# Substitutions in a minibinder against a potassium channel RCK domain

The target is the RCK N-terminal domain of probable potassium channel protein 2 from Methanocaldococcus jannaschii.

Target sequence: KDHYIICGYGRLGKVVGEKFIEENIPFIAIDINEDVLKEEYEKYPDKFLYIVGDAKKEEVLKKAKIDKAKGLIATLPSDADNVFLTLTARELNPNILITAKADEKEAIRKLKIAGANRVVS

Starting binder sequence: MKNVEPLMRILKSGLSPEMQEKLLSRAMRRKGKELSEEDLEEIKELGTSEQIKFLIKVVKKQGGPGAEEVIEQLEKALEEFENN

Predicted structure:
């Protein structure tokens, strides 16, 4: 409850997650690559929670308890995937705070339309 | 407009037709409505205004609980989209 969901645990997702660990902000990380998640778990076994799965899928977001989450960080590799994820997350929780990564300027407007509260490039 | 905002976000999203169709089918199913294969084929060739009109038609045809509210909200969304 009142946790964050980090979708995509690559370079940016890891930076955000380690900041949350440092600040004792509760979160769950989601990535399709189990190895990336296991590596982080070995560094922070008592603080790092994760789900192996595709964050674009509703069942994965529901496992992360998106209905009770405070915020979601959309850091999937492609702008199209982040738009899809943002649409899905906003549909599952109308009030969640969504921060999304955009690689291209054109994606900034699309992510805002999709329901992102903040877009970072 | 709250009831149809997910549909409007999908229609304006700029996603590929394939991704958009998945999300539209899911969102319509949440409202108790089905998009047939013919519906999906027709909607993908339309611009946004015509997509909204098409969804109004589908909801009118299927009816069911809450259909009038969804139609009213889609009609308001269409008016706002066409006036801006």
């Amino acid at each position: 409850k009142d946790h964050y969901i980090i979708c995509g645990y690559g370079r940016l997702g890891k930076v955000v997650g380690e900041k949350f660990i440092e600040e004792n902000i509760p979160f769950i990380a989601i990535d399709i690559n189990e190895d990336v998640l296991k590596e982080e778990y070995e560094k922070y076994p008592d603080k790092f929670l994760y789900i192996v799965g595709d964050a674009k899928k509703e069942e994965v977001l529901k496992k992360a308890k998106i209905d009770k989450a405070k915020g979601l960080i959309a850091t999937l590799p492609s702008d199209a995937d982040n738009v899809f994820l943002t649409l899905t997350a906003r549909e599952l929780n109308p009030n969640i705070l969504i921060t999304a990564k955009a690689d291209e300027k054109e994606a900034i407007r699309k992510l805002k339309i999709a329901g992102a509260n903040r877009v970072v490039s | 407009m709250k009831n149809v905002e997910p549909l409007m976000r999908i229609l304006k999203s700029g996603l590929s037709p394939e991704m958009q169709e998945k999300l539209l089918s899911r969102a319509m199913r949440r409202k108790g409505k089905e998009l047939s294969e013919e519906d999906l084929e027709e909607i993908k060739e339309l611009g946004t205004s015509e997509q909204i009109k098409f969804l109004i038609k589908v909801v009118k045809k299927q009816g069911g609980p809450g259909a009038e509210e969804v139609i009213e909200q889609l009609e308001k969304a269409l008016e706002e989209f066409e006036n801006n």

Nothing here is measured; all structures and outcomes are computed predictions.

## Trial 1

With the binder substitutions Lys12 to Met, Ser13 to Leu and Met19 to Trp in place, predicted binding falls sharply. In the starting design, Met19 rests against target Ala80 and Phe84, while Lys12 and Ser13 only graze the target. The variant cannot be placed reliably. Larger side chains at 13 or 19 may crowd the interface, but their effects cannot be separated. The starting design remains the baseline.

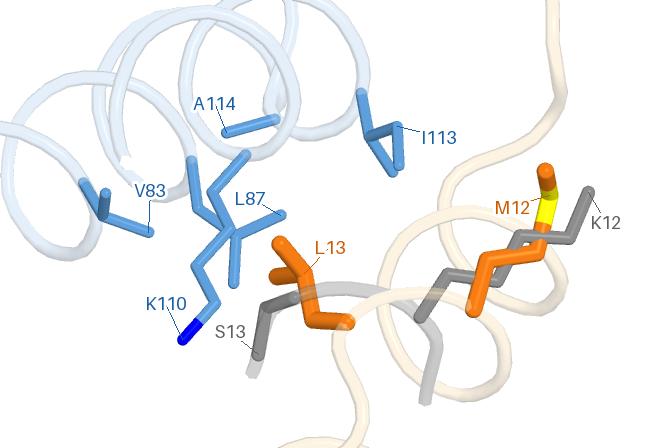
Ser13 to Leu and Lys12 to Met (old side chains gray, new orange) are shown with target Val83, Leu87, Lys110, Ile113 and Ala114 (blue). These views use one predicted model apiece and draw its polar contacts as dashes; the text counts only contacts that most of the models share.

## Trial 2

After Pro6 to Gln, Lys31 to Leu and Leu40 to Lys, predicted binding improves. In the binder's first helix, Pro6 lies against target Glu91. Gln6 keeps that contact and adds a hydrogen bond to the backbone of target Leu87, which proline cannot donate. Binder Arg9 also settles against Leu87. Positions 31 and 40 make no lasting target contact, so Gln6 is the likeliest contributor, although it is not tested alone. All three substitutions enter the baseline.

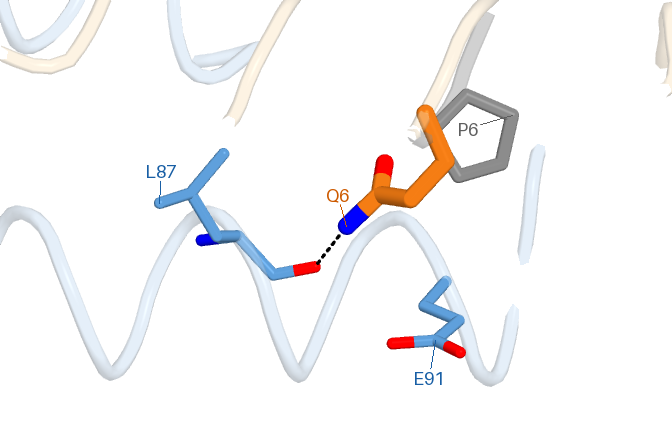
Pro6 to Gln is shown with target Leu87 and Glu91.

## Trial 3

The binder bearing Ala27 to His is predicted to engage the target about as tightly as the baseline does. At this position in the second helix, histidine only brushes target Glu91, as alanine does, and binder Arg9 loses its contact with target Leu87. The polar ring forms no hydrogen bond to the target in this model, and the baseline keeps Ala27.

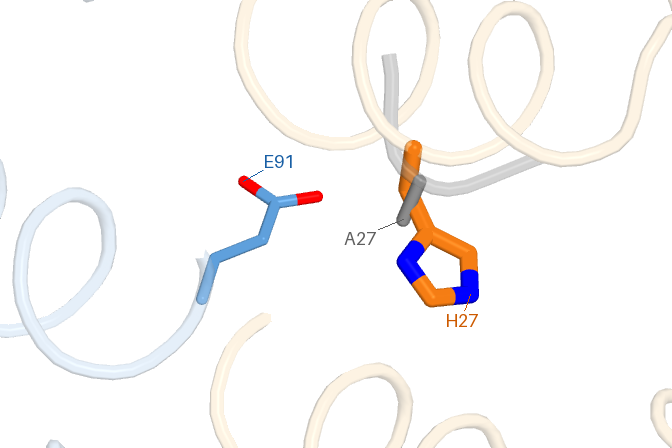
Ala27 to His is shown with target Glu91.

## Trial 4

With Arg9 to Asp, Ser13 to Phe and Ala27 to Tyr installed, the design is expected to prove a far inferior binder. Baseline Arg9 lies against target Leu87 and Ala114, a nonpolar surface that probably suits its long side chain better than a short, charged aspartate. Aromatic rings also replace two small residues at the margin of the interface. No dependable complex emerges to distinguish these possible causes, and the baseline stands.

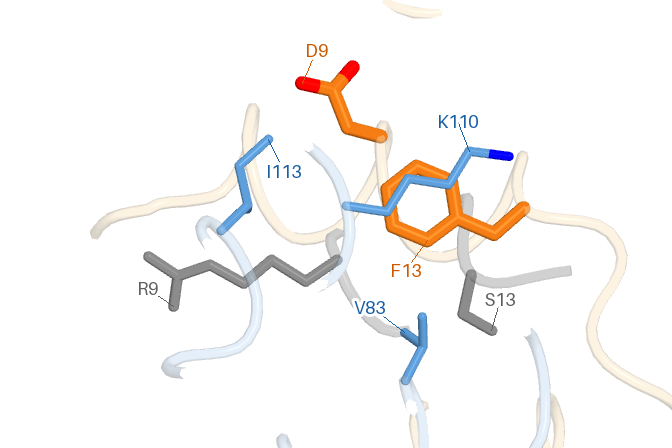
Arg9 to Asp and Ser13 to Phe appear with target Val83, Lys110 and Ile113, the old binder overlaid on the new pose.

## Trial 5

With Arg9 to Trp, Ile10 to Met and Gly14 to Glu in place, computed binding drops steeply. In the baseline, Arg9 and Ile10 both touch target Leu87, and the loop residue Gly14 skims target Lys110. Glutamate might seem a good partner for that lysine, but the variant has no clear binding position. Lost glycine flexibility or altered packing around Leu87 could be responsible. None of the substitutions is kept.

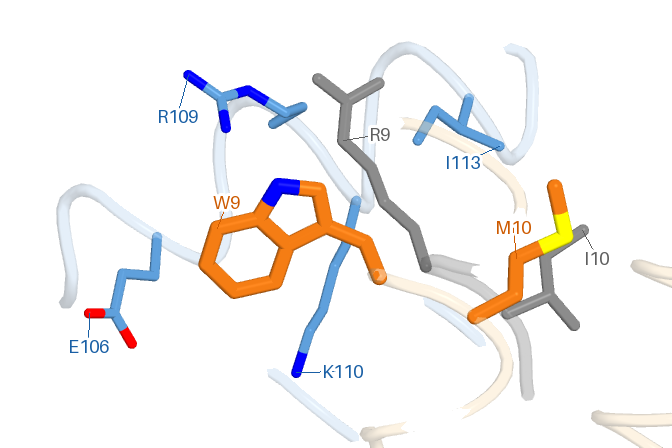
Arg9 to Trp and Ile10 to Met appear with target Glu106, Arg109, Lys110 and Ile113, the old binder overlaid on the new pose.

## Trial 6

After Ser13 to Glu, Leu23 to Ile and Arg26 to Asn, modelled binding deteriorates greatly. On the baseline's second helix, Leu23 meets target Phe84 and Leu87, while Arg26 forms salt bridges with target Glu58 and Glu91 and a hydrogen bond to target Thr88. Asparagine lacks arginine's charge and reach, and isoleucine branches closer to the backbone than leucine. Either may help explain why the variant docks so uncertainly. The baseline is unchanged.

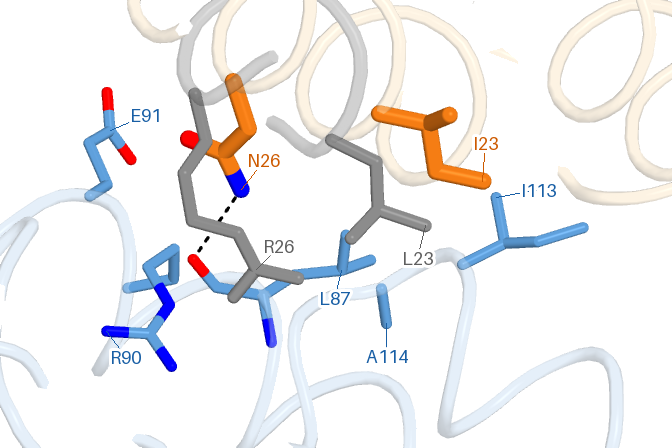
Arg26 to Asn and Leu23 to Ile appear with target Leu87, Arg90, Glu91, Ile113 and Ala114, the old binder overlaid on the new pose.

## Trial 7

The binder bearing Arg9 to Val, Gly14 to Asp and Arg26 to Asn is predicted to hold the target much less tightly than the baseline does. Its contacts cannot be assigned with confidence. Valine may be too short to reach target Leu87 and Ala114, and asparagine again cannot replace the salt bridges of Arg26. The variant is set aside.

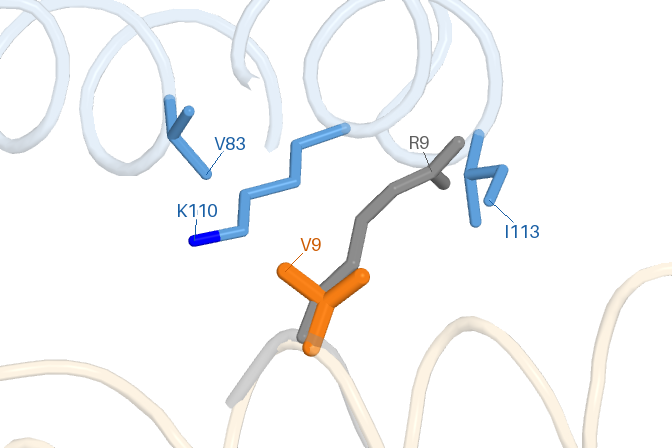
Arg9 to Val appears with target Val83, Lys110 and Ile113, the old binder overlaid on the new pose.

## Trial 8

With Gln6 to Ile, Glu21 to Ala and Leu31 to Lys installed, the design is expected to be an inferior binder. Ile6 still touches target Glu91, but its hydrocarbon side chain cannot hydrogen-bond to the backbone of target Leu87. Binder Arg9 and Leu23 also lose contact with Leu87, and Arg9 leaves target Ala114. A new salt bridge from binder Arg29 to target Glu58 apparently does not compensate.

Positions 21 and 31 have no stable target contact, so the result supports a role for Gln6, though position 31 changes both here and in trial 2. The baseline is retained.

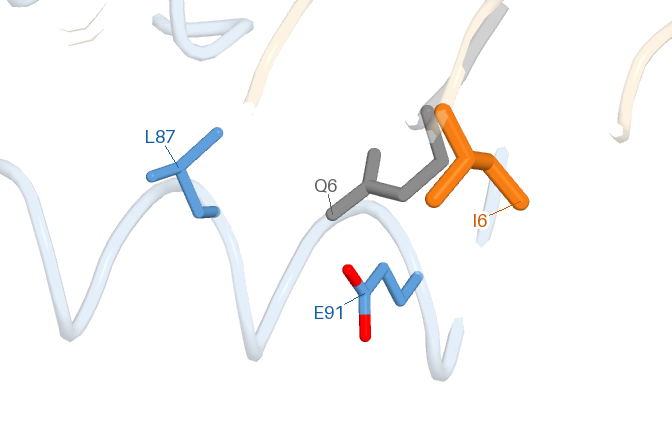
Gln6 to Ile is shown with target Leu87 and Glu91.

## Trial 9

With Ile10 to Arg, Leu23 to Tyr and Arg30 to Phe in place, predicted binding falls a long way. Baseline Arg30 pairs with target Glu58 and Glu91 through a charge that phenylalanine lacks. The other substitutions put a charge and a bulky ring where aliphatic side chains meet target Leu87. Any of these could account for the absence of a credible complex, and none is carried forward.

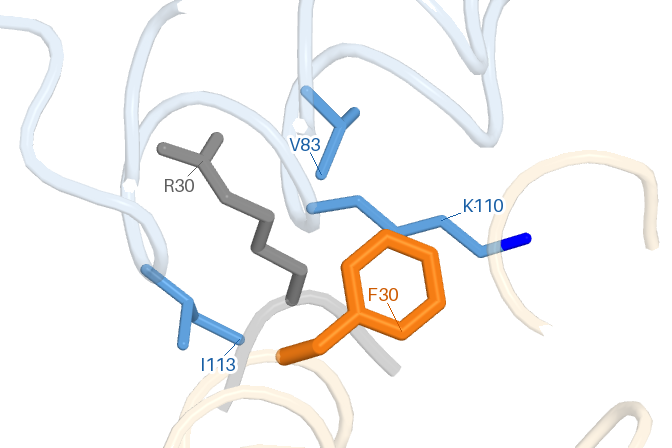
Arg30 to Phe appears with target Val83, Lys110 and Ile113, the old binder overlaid on the new pose.

## Trial 10

After Met1 to Ala, Ser13 to Asp and Arg26 to Met, computed binding deteriorates severely. Met1 has no regular target contact to lose. Methionine at 26 offers much of arginine's length but no charge for target Glu58 and Glu91, which suggests that length is not enough. However, Asp13 may also contribute, and the variant's placement is uncertain. The baseline stands.

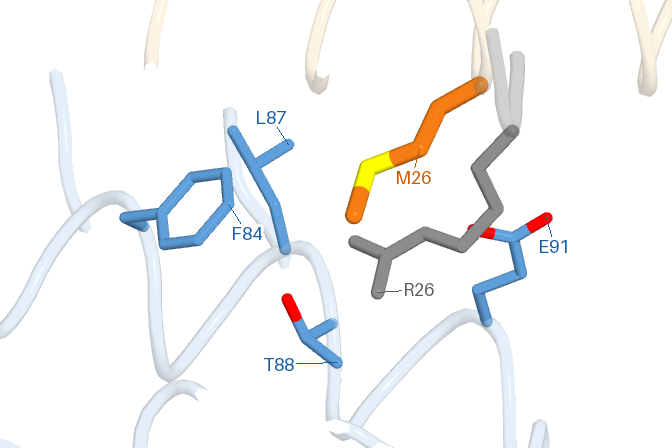
Arg26 to Met appears with target Phe84, Leu87, Thr88 and Glu91, the old binder overlaid on the new pose.

## Trial 11

The binder bearing Gly14 to Asp, Met19 to Ile and Arg26 to Ser is predicted to engage the target far more weakly than the baseline does. No well-defined bound arrangement is found. Branched isoleucine may fit target Phe84 less well than flexible methionine, and the loop glycine and Arg26 salt bridges are again removed together. All three substitutions are discarded.

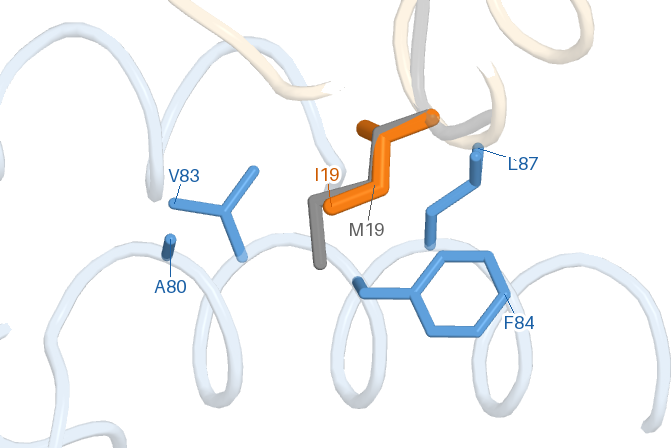
Met19 to Ile appears with target Ala80, Val83, Phe84 and Leu87, the old binder overlaid on the new pose.

## Trial 12

With Lys22 to Glu, Ala27 to His and Glu45 to Lys installed, the design is expected to prove a superior binder. Unlike Lys22, Glu22 lies against target Phe84, and His27 now hydrogen-bonds to target Glu91, as does binder Gln6. Binder Arg26 trades its salt bridge with target Glu58 and its packing against target Thr88 for contact with Phe84 and a hydrogen bond to the backbone of target Lys56. Binder Arg9 leaves target Leu87, and position 45 has no lasting target contact.

Because His27 alone makes little difference in trial 3, the gain seems to require at least one of its companions, perhaps Glu22 repositioning Arg26 a helical turn away. All three join the baseline.

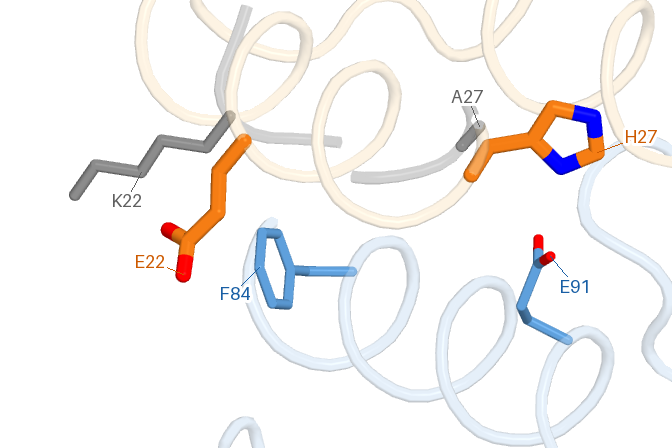
Ala27 to His and Lys22 to Glu are shown with target Phe84 and Glu91.

## Trial 13

With Glu5 to Asp, Glu34 to Asp and Glu75 to Lys in place, predicted binding stays about level. None of these positions consistently touches the target, before or after. Binder Arg29 gains a salt bridge with target Glu58, and binder Arg9 no longer sits near the like charge of target Arg90, yet no net benefit appears. The baseline is kept.

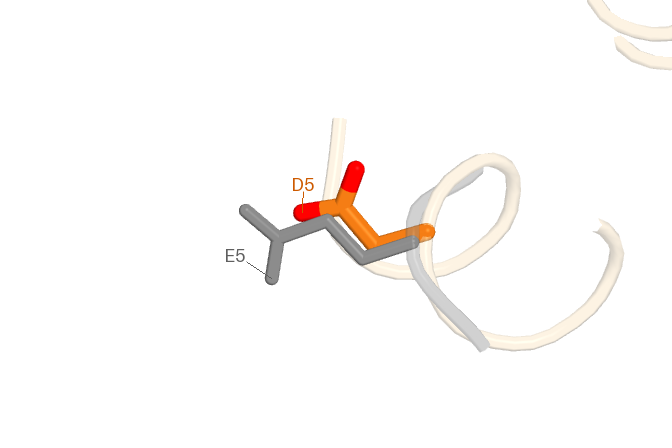
Glu5 to Asp is shown, with no target residue near enough to draw.

## Trial 14

After Val70 to Tyr, modelled binding improves. Position 70 lies in the binder's fifth helix, where neither side chain makes a persistent target contact, and binder Arg26 loses its hydrogen bond to target Thr88. The contacts do not explain the gain, although an effect on the binder's own fold is possible. Tyr70 enters the baseline.

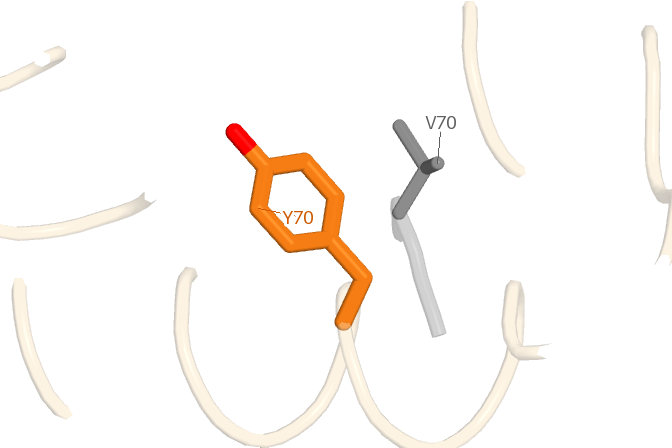
Val70 to Tyr is shown, with no target residue near enough to draw.

## Trial 15

The binder bearing Leu23 to Trp is predicted to engage the target far less tightly than the baseline does. Leu23 fits against target Phe84 and Leu87, and this substitution alone leaves the binder without a reliable bound position. The indole ring is probably too large for the space, a reading consistent with the Tyr23 variant of trial 9. Leu23 stays.

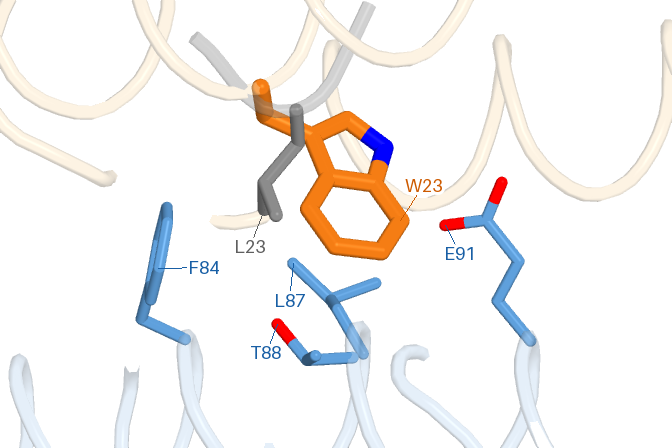
Leu23 to Trp is shown with target Phe84, Leu87, Thr88 and Glu91.

## The final design and what the target favors

The best design is that of trial 14, with a confidently modelled interface and far better predicted binding than the start. It carries Pro6 to Gln, Lys22 to Glu, Ala27 to His, Lys31 to Leu, Leu40 to Lys, Glu45 to Lys and Val70 to Tyr.

Final binder sequence: MKNVEQLMRILKSGLSPEMQEELLSRHMRRLGKELSEEDKEEIKKLGTSEQIKFLIKVVKKQGGPGAEEYIEQLEKALEEFENN

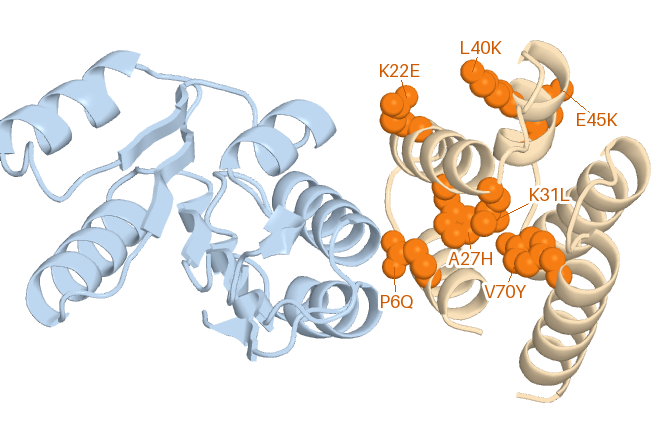
The final complex shows the target in pale blue and the binder in pale orange, with side chains that differ from the start as orange spheres.

The predictions favor covering the target's hydrophobic patch of Ala80, Val83, Phe84 and Leu87 with medium-sized nonpolar side chains: binder Leu15, Met19 and Leu23. Alongside them, binder Glu22 touches target Phe84, and the long binder Arg9 reaches target Ala114. They also favor hydrogen-bond donors and positive charge around target Glu91, supplied by binder Gln6, His27 and Arg30, and an arginine at binder position 26 that reaches target Lys56 and Glu58. Tyrosine is preferred at binder position 70, for reasons that remain unclear.

The clearest thing to avoid, according to the predictions, is tryptophan at binder position 23. Replacing binder Arg9, Ile10, Ser13, Gly14, Met19, Arg26 or Arg30 also accompanies large predicted losses, but always in combination with other substitutions, so each of these cautions is less certain.